# A nanobody against an Anaeromyxobacter immunity repressor protein

Our starting design was a 123-residue nanobody, set against a largely helical face of its target, an immunity repressor protein from Anaeromyxobacter. Every structure and outcome here was computed, and none was measured at the bench.

The target: MATKTKTQRDPRREELRRLGERVREHRRGRGMTQEALAEALDLSVAYVSLIERGGRNPPYTTVVAIARALGIPATRIVAED

The starting design: QVQLVETGGGLVQAGGSLRLSCVASGGTLSPILMGWFRQAPGKERDFVAGIIIRNGSTYYQDSVKGRFTISRDNAKNTVYLQMNSLKPEDTAVYYCKANLRVSSYGVDVEDVWGRGTLVTVSS

Predicted starting complex, target first:
Amino acid sequence: MATKTKTQRDPRREELRRLGERVREHRRGRGMTQEALAEALDLSVAYVSLIERGGRNPPYTTVVAIARALGIPATRIVAED
Amino acid sequence: QVQLVETGGGLVQAGGSLRLSCVASGGTLSPILMGWFRQAPGKERDFVAGIIIRNGSTYYQDSVKGRFTISRDNAKNTVYLQMNSLKPEDTAVYYCKANLRVSSYGVDVEDVWGRGTLVTVSS
């Protein structure tokens, strides 16, 4: 192989983007602002924004806390379906 | 240990109104979020309305906007849900929820749920 395949170098960006999209969709479905979610989690608004855009890899405990603040099972955030 | 008690449920005709109350008592932790969820027969528990305690900002499920109003009395650790223009599809057990910050750890929040109050809206 002349190089490693590009797919081996790219997988985390797509996963983080999809996770962020699901967070945003559930937050928006409740009419909740990023500021409200950040306040509930004691996070900065900037960090919430980065998560939603796929710009951060949040730890599992942060994902669970997001789900709790939104009042949904964590599987609604982490699962593709 | 914080406990939540809902009151105000009952039977009401379509088009009518009810006001639910949720009183938080016990413990020393103050909630950062409070809100209402509901569970209709055979369905999952679903979000209705929420309020951020520090600044009073409110947010609602789309199906209740303009009909339901969440409000608070911080002096009594009480939130209210004023439900107007009730429809049969609003029939559910309504649950109060509070998110309490564990003071030392930021992202560590505790969820507390009430036992629920039944709202039945007849045609």
């Amino acid at each position: 192989m002349a190089t490693k395949t590009k797919t081996q170098r790219d997988p985390r960006r797509e996963e983080l983007r999809r996770l962020g999209e699901r967070v945003r969709e559930h937050r928006r479905g409740r009419g909740m602002t990023q500021e409200a979610l950040a306040e509930a989690l004691d996070l900065s608004v900037a960090y919430v924004s980065l998560i939603e855009r796929g710009g951060r890899n949040p730890p599992y405990t942060t994902v669970v806390a997001i789900a709790r603040a939104l009042g949904i099972p964590a599987t609604r955030i982490v699962a593709e379906d | 240990q914080v406990q939540l008690v809902e009151t105000g449920g009952g039977l009401v005709q379509a088009g009518g109104s009810l006001r639910l109350s949720c009183v938080a008592s016990g413990g020393t932790l103050s909630p950062i979020l409070m809100g209402w969820f509901r569970q209709a027969p055979g369905k999952e528990r679903d979000f209705v309305a929420g309020i951020i305690i520090r600044n009073g900002s409110t947010y609602y499920q789309d199906s209740v906007k303009g009909r339901f109003t969440i409000s608070r009395d911080n002096a009594k650790n009480t939130v209210y849900l004023q439900m107007n223009s009730l429809k049969p599809e609003d029939t559910a057990v309504y649950y109060c929820k509070a998110n309490l910050r564990v003071s030392s750890y930021g992202v560590d929040v505790e969820d507390v749920w009430g036992r629920g109050t039944l709202v039945t809206v007849s045609s």

Let's begin with how it sat. In the binder's first recognition loop, CDR1, Ile32 and Leu33 rested on target Ala40. In CDR2, Ile52 met target Ala36, and Arg54 formed a salt bridge with target Glu39. In CDR3, Lys97 hydrogen-bonded to the backbone of target Arg68, while Asp111 leaned against that residue.

The framework took part too. Phe37 lay against target Gly71, and Glu44 paired with target Arg76. Phe47, Tyr59 and the backbone of Tyr60 gathered around target Arg30, with Tyr59 also reaching target Met32.

Each trial modified the best design so far, which we'll call the baseline.

## Trial 1: L33E and N99Y

L33E replaced the leucine on target Ala40, and N99Y replaced a CDR3 asparagine that grazed target Arg68 and Ala69. Relative to the baseline, the pair made the predicted interaction far weaker. No reliable pose emerged. A buried charge or an oversized ring could have been responsible, but we can't separate them.

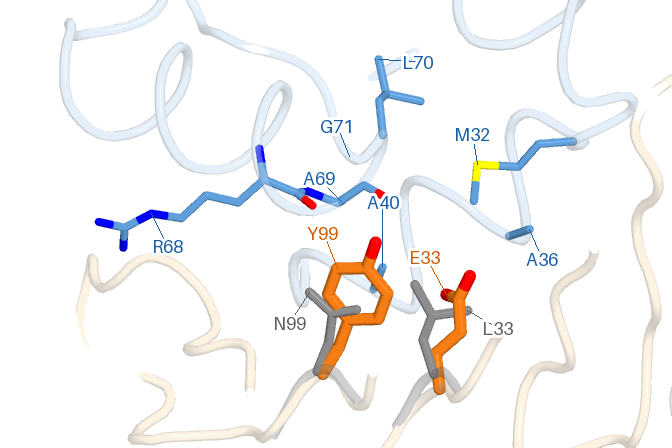
L33E and N99Y laid onto the earlier pose near target Ala40, Arg68 and Ala69, with old side chains gray, new ones orange and target residues blue. Only one of the repeated predictions is pictured each time, with dashes for its possible hydrogen bonds; a bond that most other predictions lack is treated as absent in the text.

## Trial 2: R101E

R101E reversed the charge of a CDR3 arginine that brushed target Asp42. By the model's reckoning, the variant was a much weaker binder than the baseline. Its placement was uncertain, though repulsion from target Asp42 and Glu39 seems plausible.

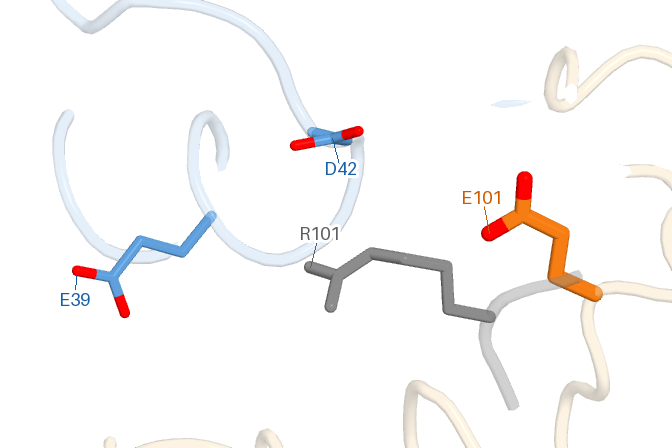
R101E beside target Glu39 and Asp42.

## Trial 3: L33F

L33F put an aromatic ring where CDR1's leucine met target Ala40. Bearing this substitution, the binder was predicted to bind far less strongly. It found no dependable pose. Phenylalanine is still hydrophobic, so size or shape was probably the trouble.

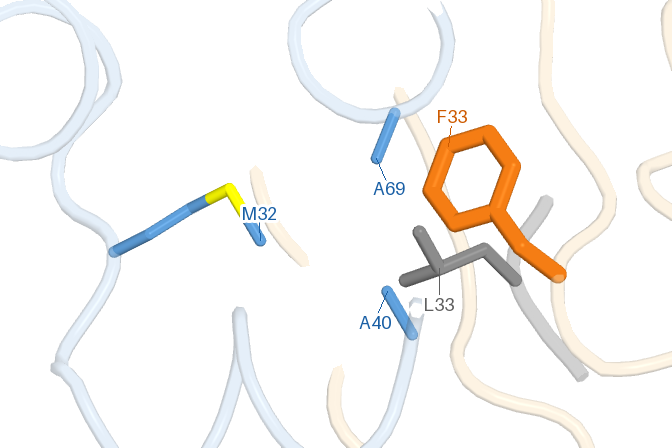
L33F among target Met32, Ala40 and Ala69.

## Trial 4: R54G

R54G removed the CDR2 side chain that paired with target Glu39. After this substitution, the binder was expected to bind more loosely. The pose was unresolved. Perhaps that carboxylate missed having a polar partner, or glycine made the loop too flexible.

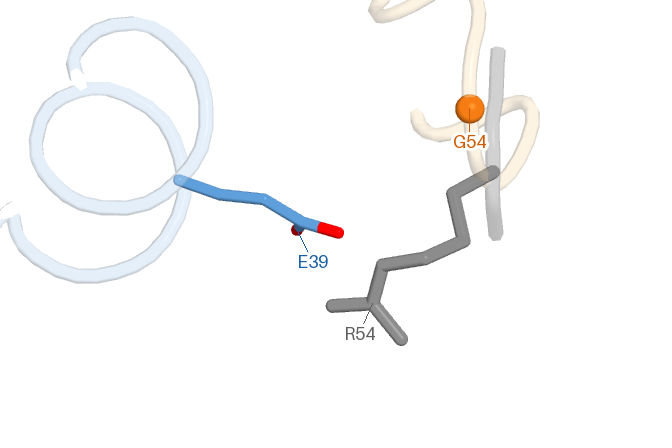
R54G beside target Glu39.

## Trial 5: I32E and V107T

I32E placed a charge where CDR1 touched target Ala40, and V107T added a hydroxyl where CDR3 skimmed target Leu41, Leu43 and Ala65. With both, the modelled binder appeared to bind much less tightly. It could not be placed with confidence. Polar groups pay to shed water against nonpolar surfaces, so either substitution might have hurt.

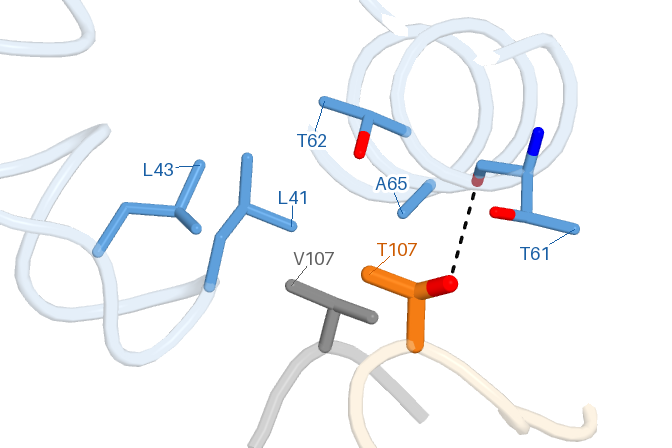
V107T near target Leu41, Leu43 and Ala65.

## Trial 6: G106L

G106L added a side chain to a CDR3 glycine in faint contact with target Leu41. With it, the binder held the target about as firmly in the prediction, and the baseline stayed. The leucine made no consistent contact, presumably leaving its hydrophobic surface unused.

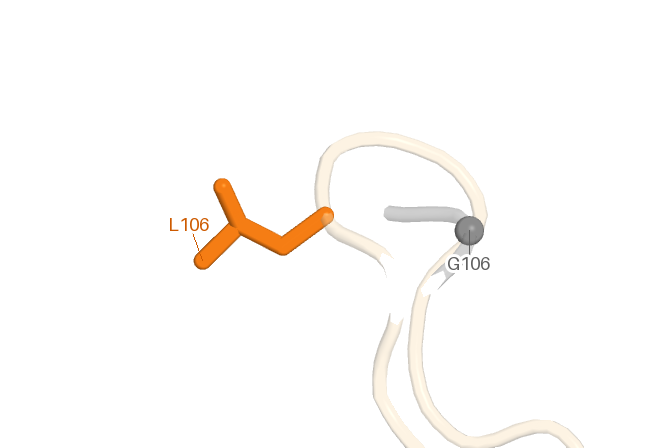
G106L, with the old binder laid onto the new pose and no target residue close enough to draw.

## Trial 7: V107L

V107L lengthened the CDR3 valine that skimmed target Leu41, Leu43 and Ala65. Relative to the baseline, it left the computed interaction about the same and was not kept. Leucine also reached target Thr61 and Thr62, but every contact was glancing, probably too light to matter.

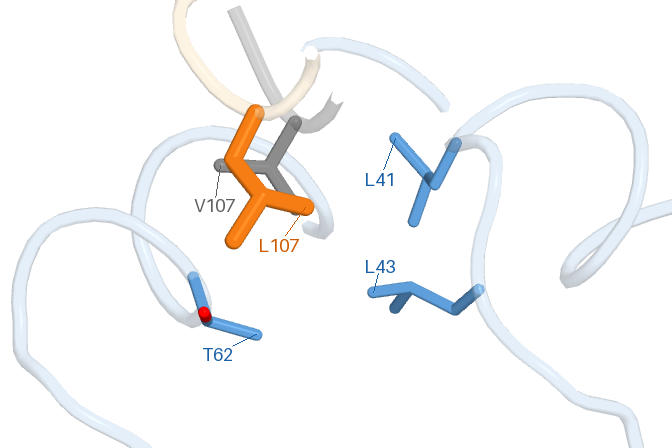
V107L near target Leu41, Leu43 and Thr62.

## Trial 8: I32V and I52L

I32V shortened the CDR1 residue on target Ala40, and I52L moved the branch point of the CDR2 residue on target Ala36. By the model's reckoning, this variant was a stronger binder, and it became the baseline. Binder Val32 now only grazed target Ala40, while Leu52 spread across target Ala36, Glu39 and Ala40. That broader fit may have helped, though neither substitution was tested alone.

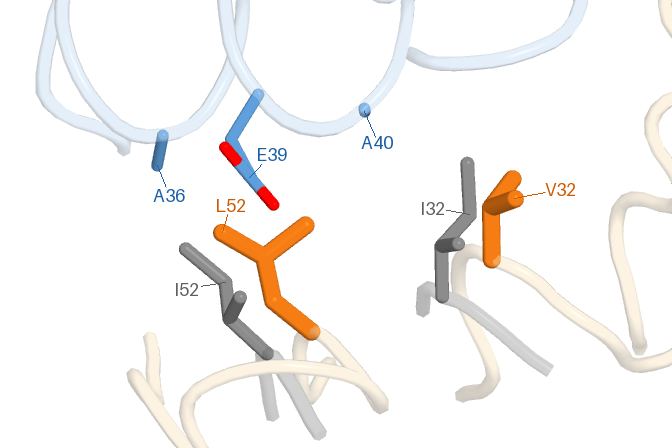
I52L and I32V beside target Ala36, Glu39 and Ala40.

## Trial 9: L52Y and G106M

L52Y replaced the leucine covering target Ala36, Glu39 and Ala40, and G106M replaced a CDR3 glycine that now had no lasting contact. Bearing both, the binder was predicted to bind far less strongly. No trustworthy pose resulted. Tyrosine may have crowded the target helix, but we can't exclude the methionine.

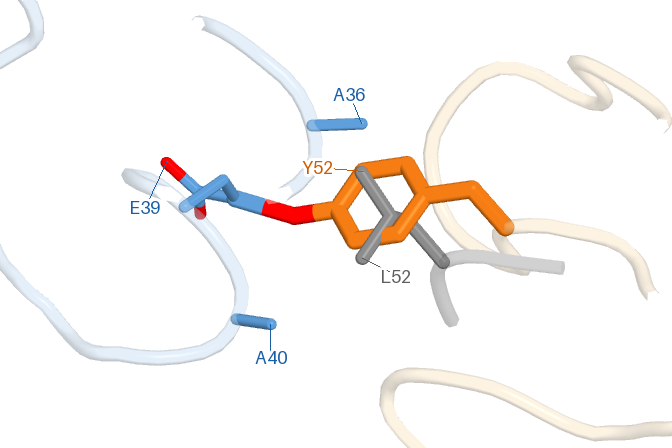
L52Y beside target Ala36, Glu39 and Ala40.

## Trial 10: N55S

N55S shortened a CDR2 asparagine that just reached target Glu39. After this substitution, the binder was expected to bind tighter, and Ser55 was carried forward. It hydrogen-bonded to target Glu39 through both backbone and side chain, while binder Arg54 lost its salt bridge. The compact serine seemingly suited that carboxylate well enough to outweigh the loss.

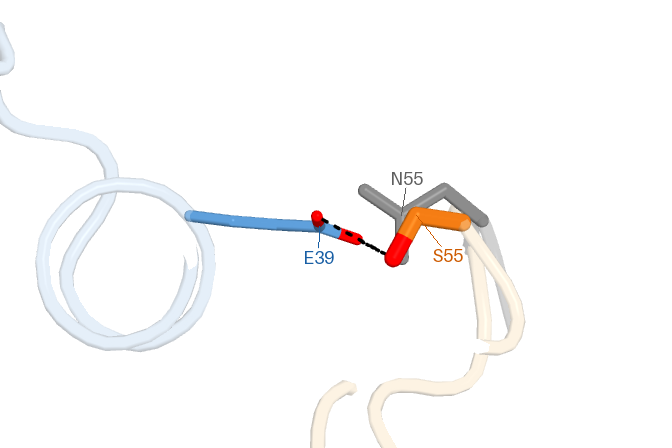
N55S beside target Glu39.

## Trial 11: N99L

N99L replaced the CDR3 asparagine, which by now hydrogen-bonded to the backbone of target Arg68. With it, the modelled binder appeared to bind much more tightly, giving us a new baseline. Leu99 nestled against target Arg68 and Ala69. Elsewhere, binder Val32 settled onto target Ala40, Val107 onto target Ala65, and Lys97 bonded to the backbone of target Ala69. A nonpolar side chain of similar size apparently seated the wider interface better.

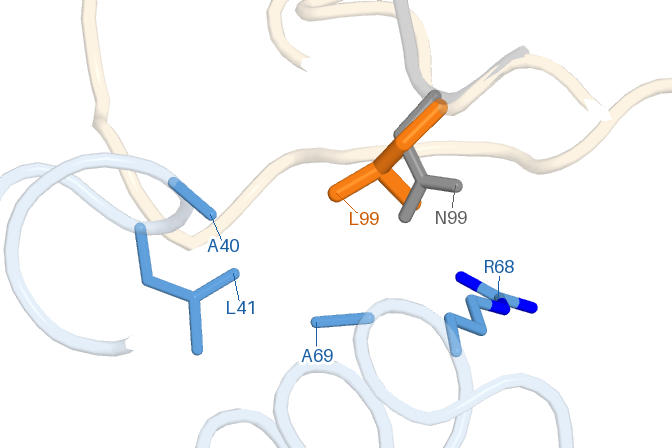
N99L among target Ala40, Leu41, Arg68 and Ala69.

## Trial 12: R101W

R101W replaced the CDR3 arginine, now hydrogen-bonded to the backbone of target Ala40. With tryptophan, the binder held the target less firmly in the prediction. The ring lay against target Leu41 and Asp42, but the hydrogen bond went, as did binder Val32's packing on target Ala40. The new contacts probably failed to repay those losses.

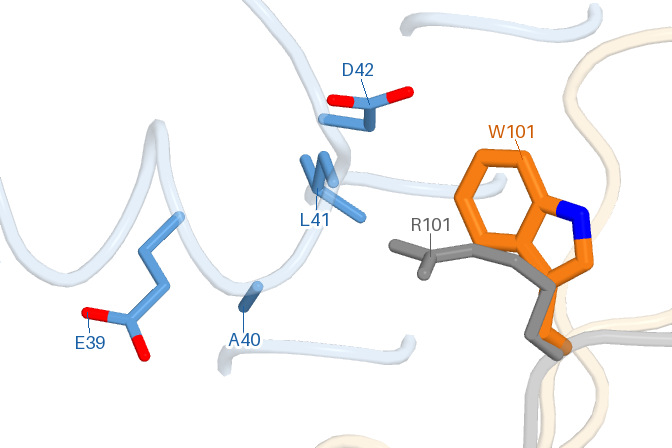
R101W near target Ala40, Leu41 and Asp42.

## Trial 13: R101E and Y105S

R101E changed the same arginine on target Ala40, and Y105S trimmed a CDR3 tyrosine with no regular partner. Relative to the baseline, they made the predicted interaction far weaker. Neither new residue kept a stable contact, and binder Leu33 lost the packing it had by then made with target Ala69. Since R101E alone fared badly in trial 2, charge reversal was the likelier cause.

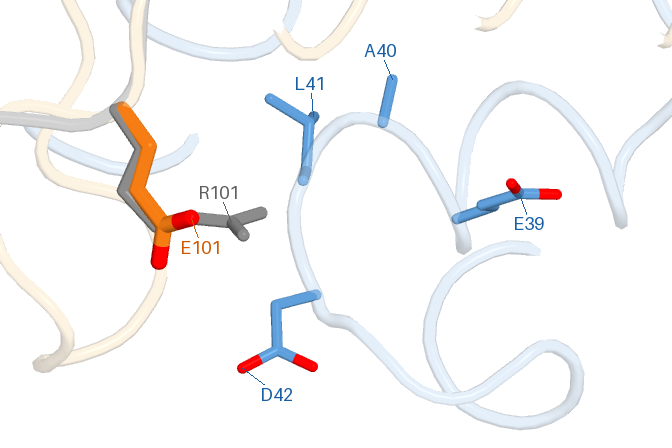
R101E near target Glu39, Ala40 and Asp42.

## Trial 14: L33E

L33E, this time alone, replaced the CDR1 leucine resting on target Ala69. By the model's reckoning, the variant was a weaker binder than the baseline. Glutamate scarcely reached that alanine. Binder Val32 also lost its hold on target Ala40, and Tyr59 and Tyr60 lost theirs on target Arg30, suggesting that a charge on this nonpolar patch disturbed the overall fit.

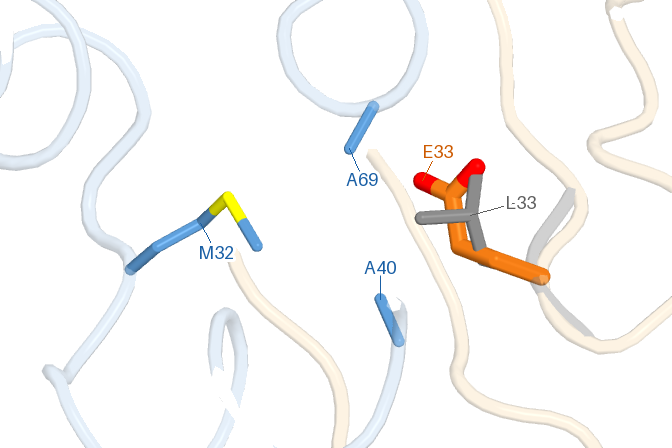
L33E among target Met32, Ala40 and Ala69.

## Trial 15: L99A

L99A cut back the CDR3 leucine on target Arg68 and Ala69. Bearing this substitution, the binder was computed to bind far less strongly. Alanine made no persistent contact, and binder Val109 came away from target Leu41. Being nonpolar was apparently insufficient without leucine's reach.

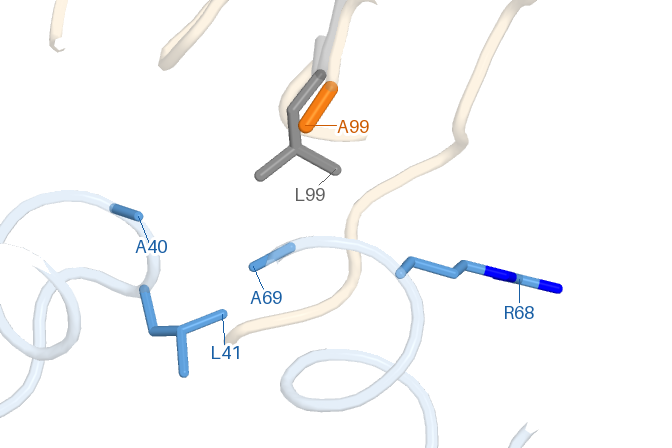
L99A near target Leu41, Arg68 and Ala69.

## Trial 16: E110L

E110L removed the charge from a CDR3 residue that brushed target Arg68. After this substitution, the binder was expected to bind much as before, and the baseline stood. Leucine touched that arginine just as lightly, so the charge probably mattered little. Binder Leu33 lost its packing on target Ala69, and the contacts don't explain why that had no evident cost.

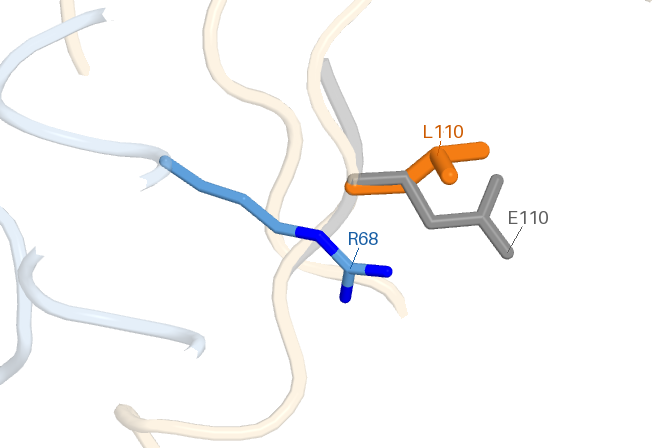
E110L beside target Arg68.

## What this target wants from a binder

The best design came from trial 11 and carried I32V, I52L, N55S and N99L. It was predicted to bind far better than the start, with a confidently modelled interface.

The final design: QVQLVETGGGLVQAGGSLRLSCVASGGTLSPVLMGWFRQAPGKERDFVAGILIRSGSTYYQDSVKGRFTISRDNAKNTVYLQMNSLKPEDTAVYYCKALLRVSSYGVDVEDVWGRGTLVTVSS

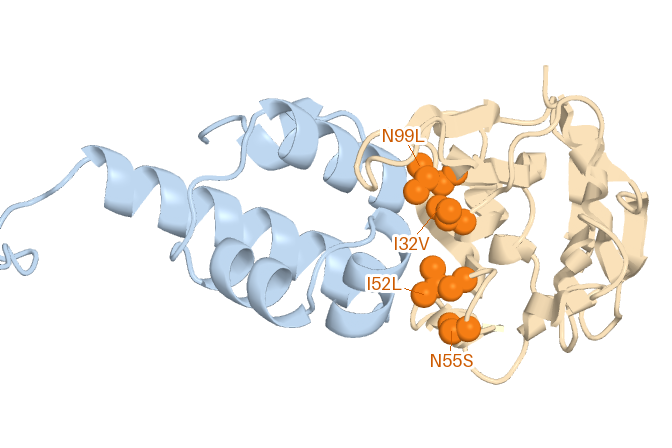
The final complex, with the target pale blue, the binder pale orange and the side chains changed from the start as orange spheres.

So what should we take away? The predictions favored medium-sized aliphatic side chains against the target's helical alanines. The clearest case was binder Leu99 on target Arg68 and Ala69, joined by Leu33 on target Ala69, Leu52 across target Ala36 and Ala40, and Val32 on target Ala40. Binder Val107 and Val109 extended that cover over target Leu41, Leu43 and Ala65.

Around this core they favored hydrogen-bond donors: binder Ser55 for target Glu39, Arg101 for the backbone of target Ala40, and Lys97 for the backbone of target Arg68 and Ala69. Framework contacts with target Arg30, Gly71 and Arg76 persisted, although those binder positions, like 97 and 109, were never varied.

The predictions argued against glutamate or a bulky ring at binder positions 33 and 101, alanine at 99 and glycine at 54. Leucine at 106, 107 or 110 brought no predicted gain, suggesting that added hydrophobic surface paid only where it fitted closely against the target.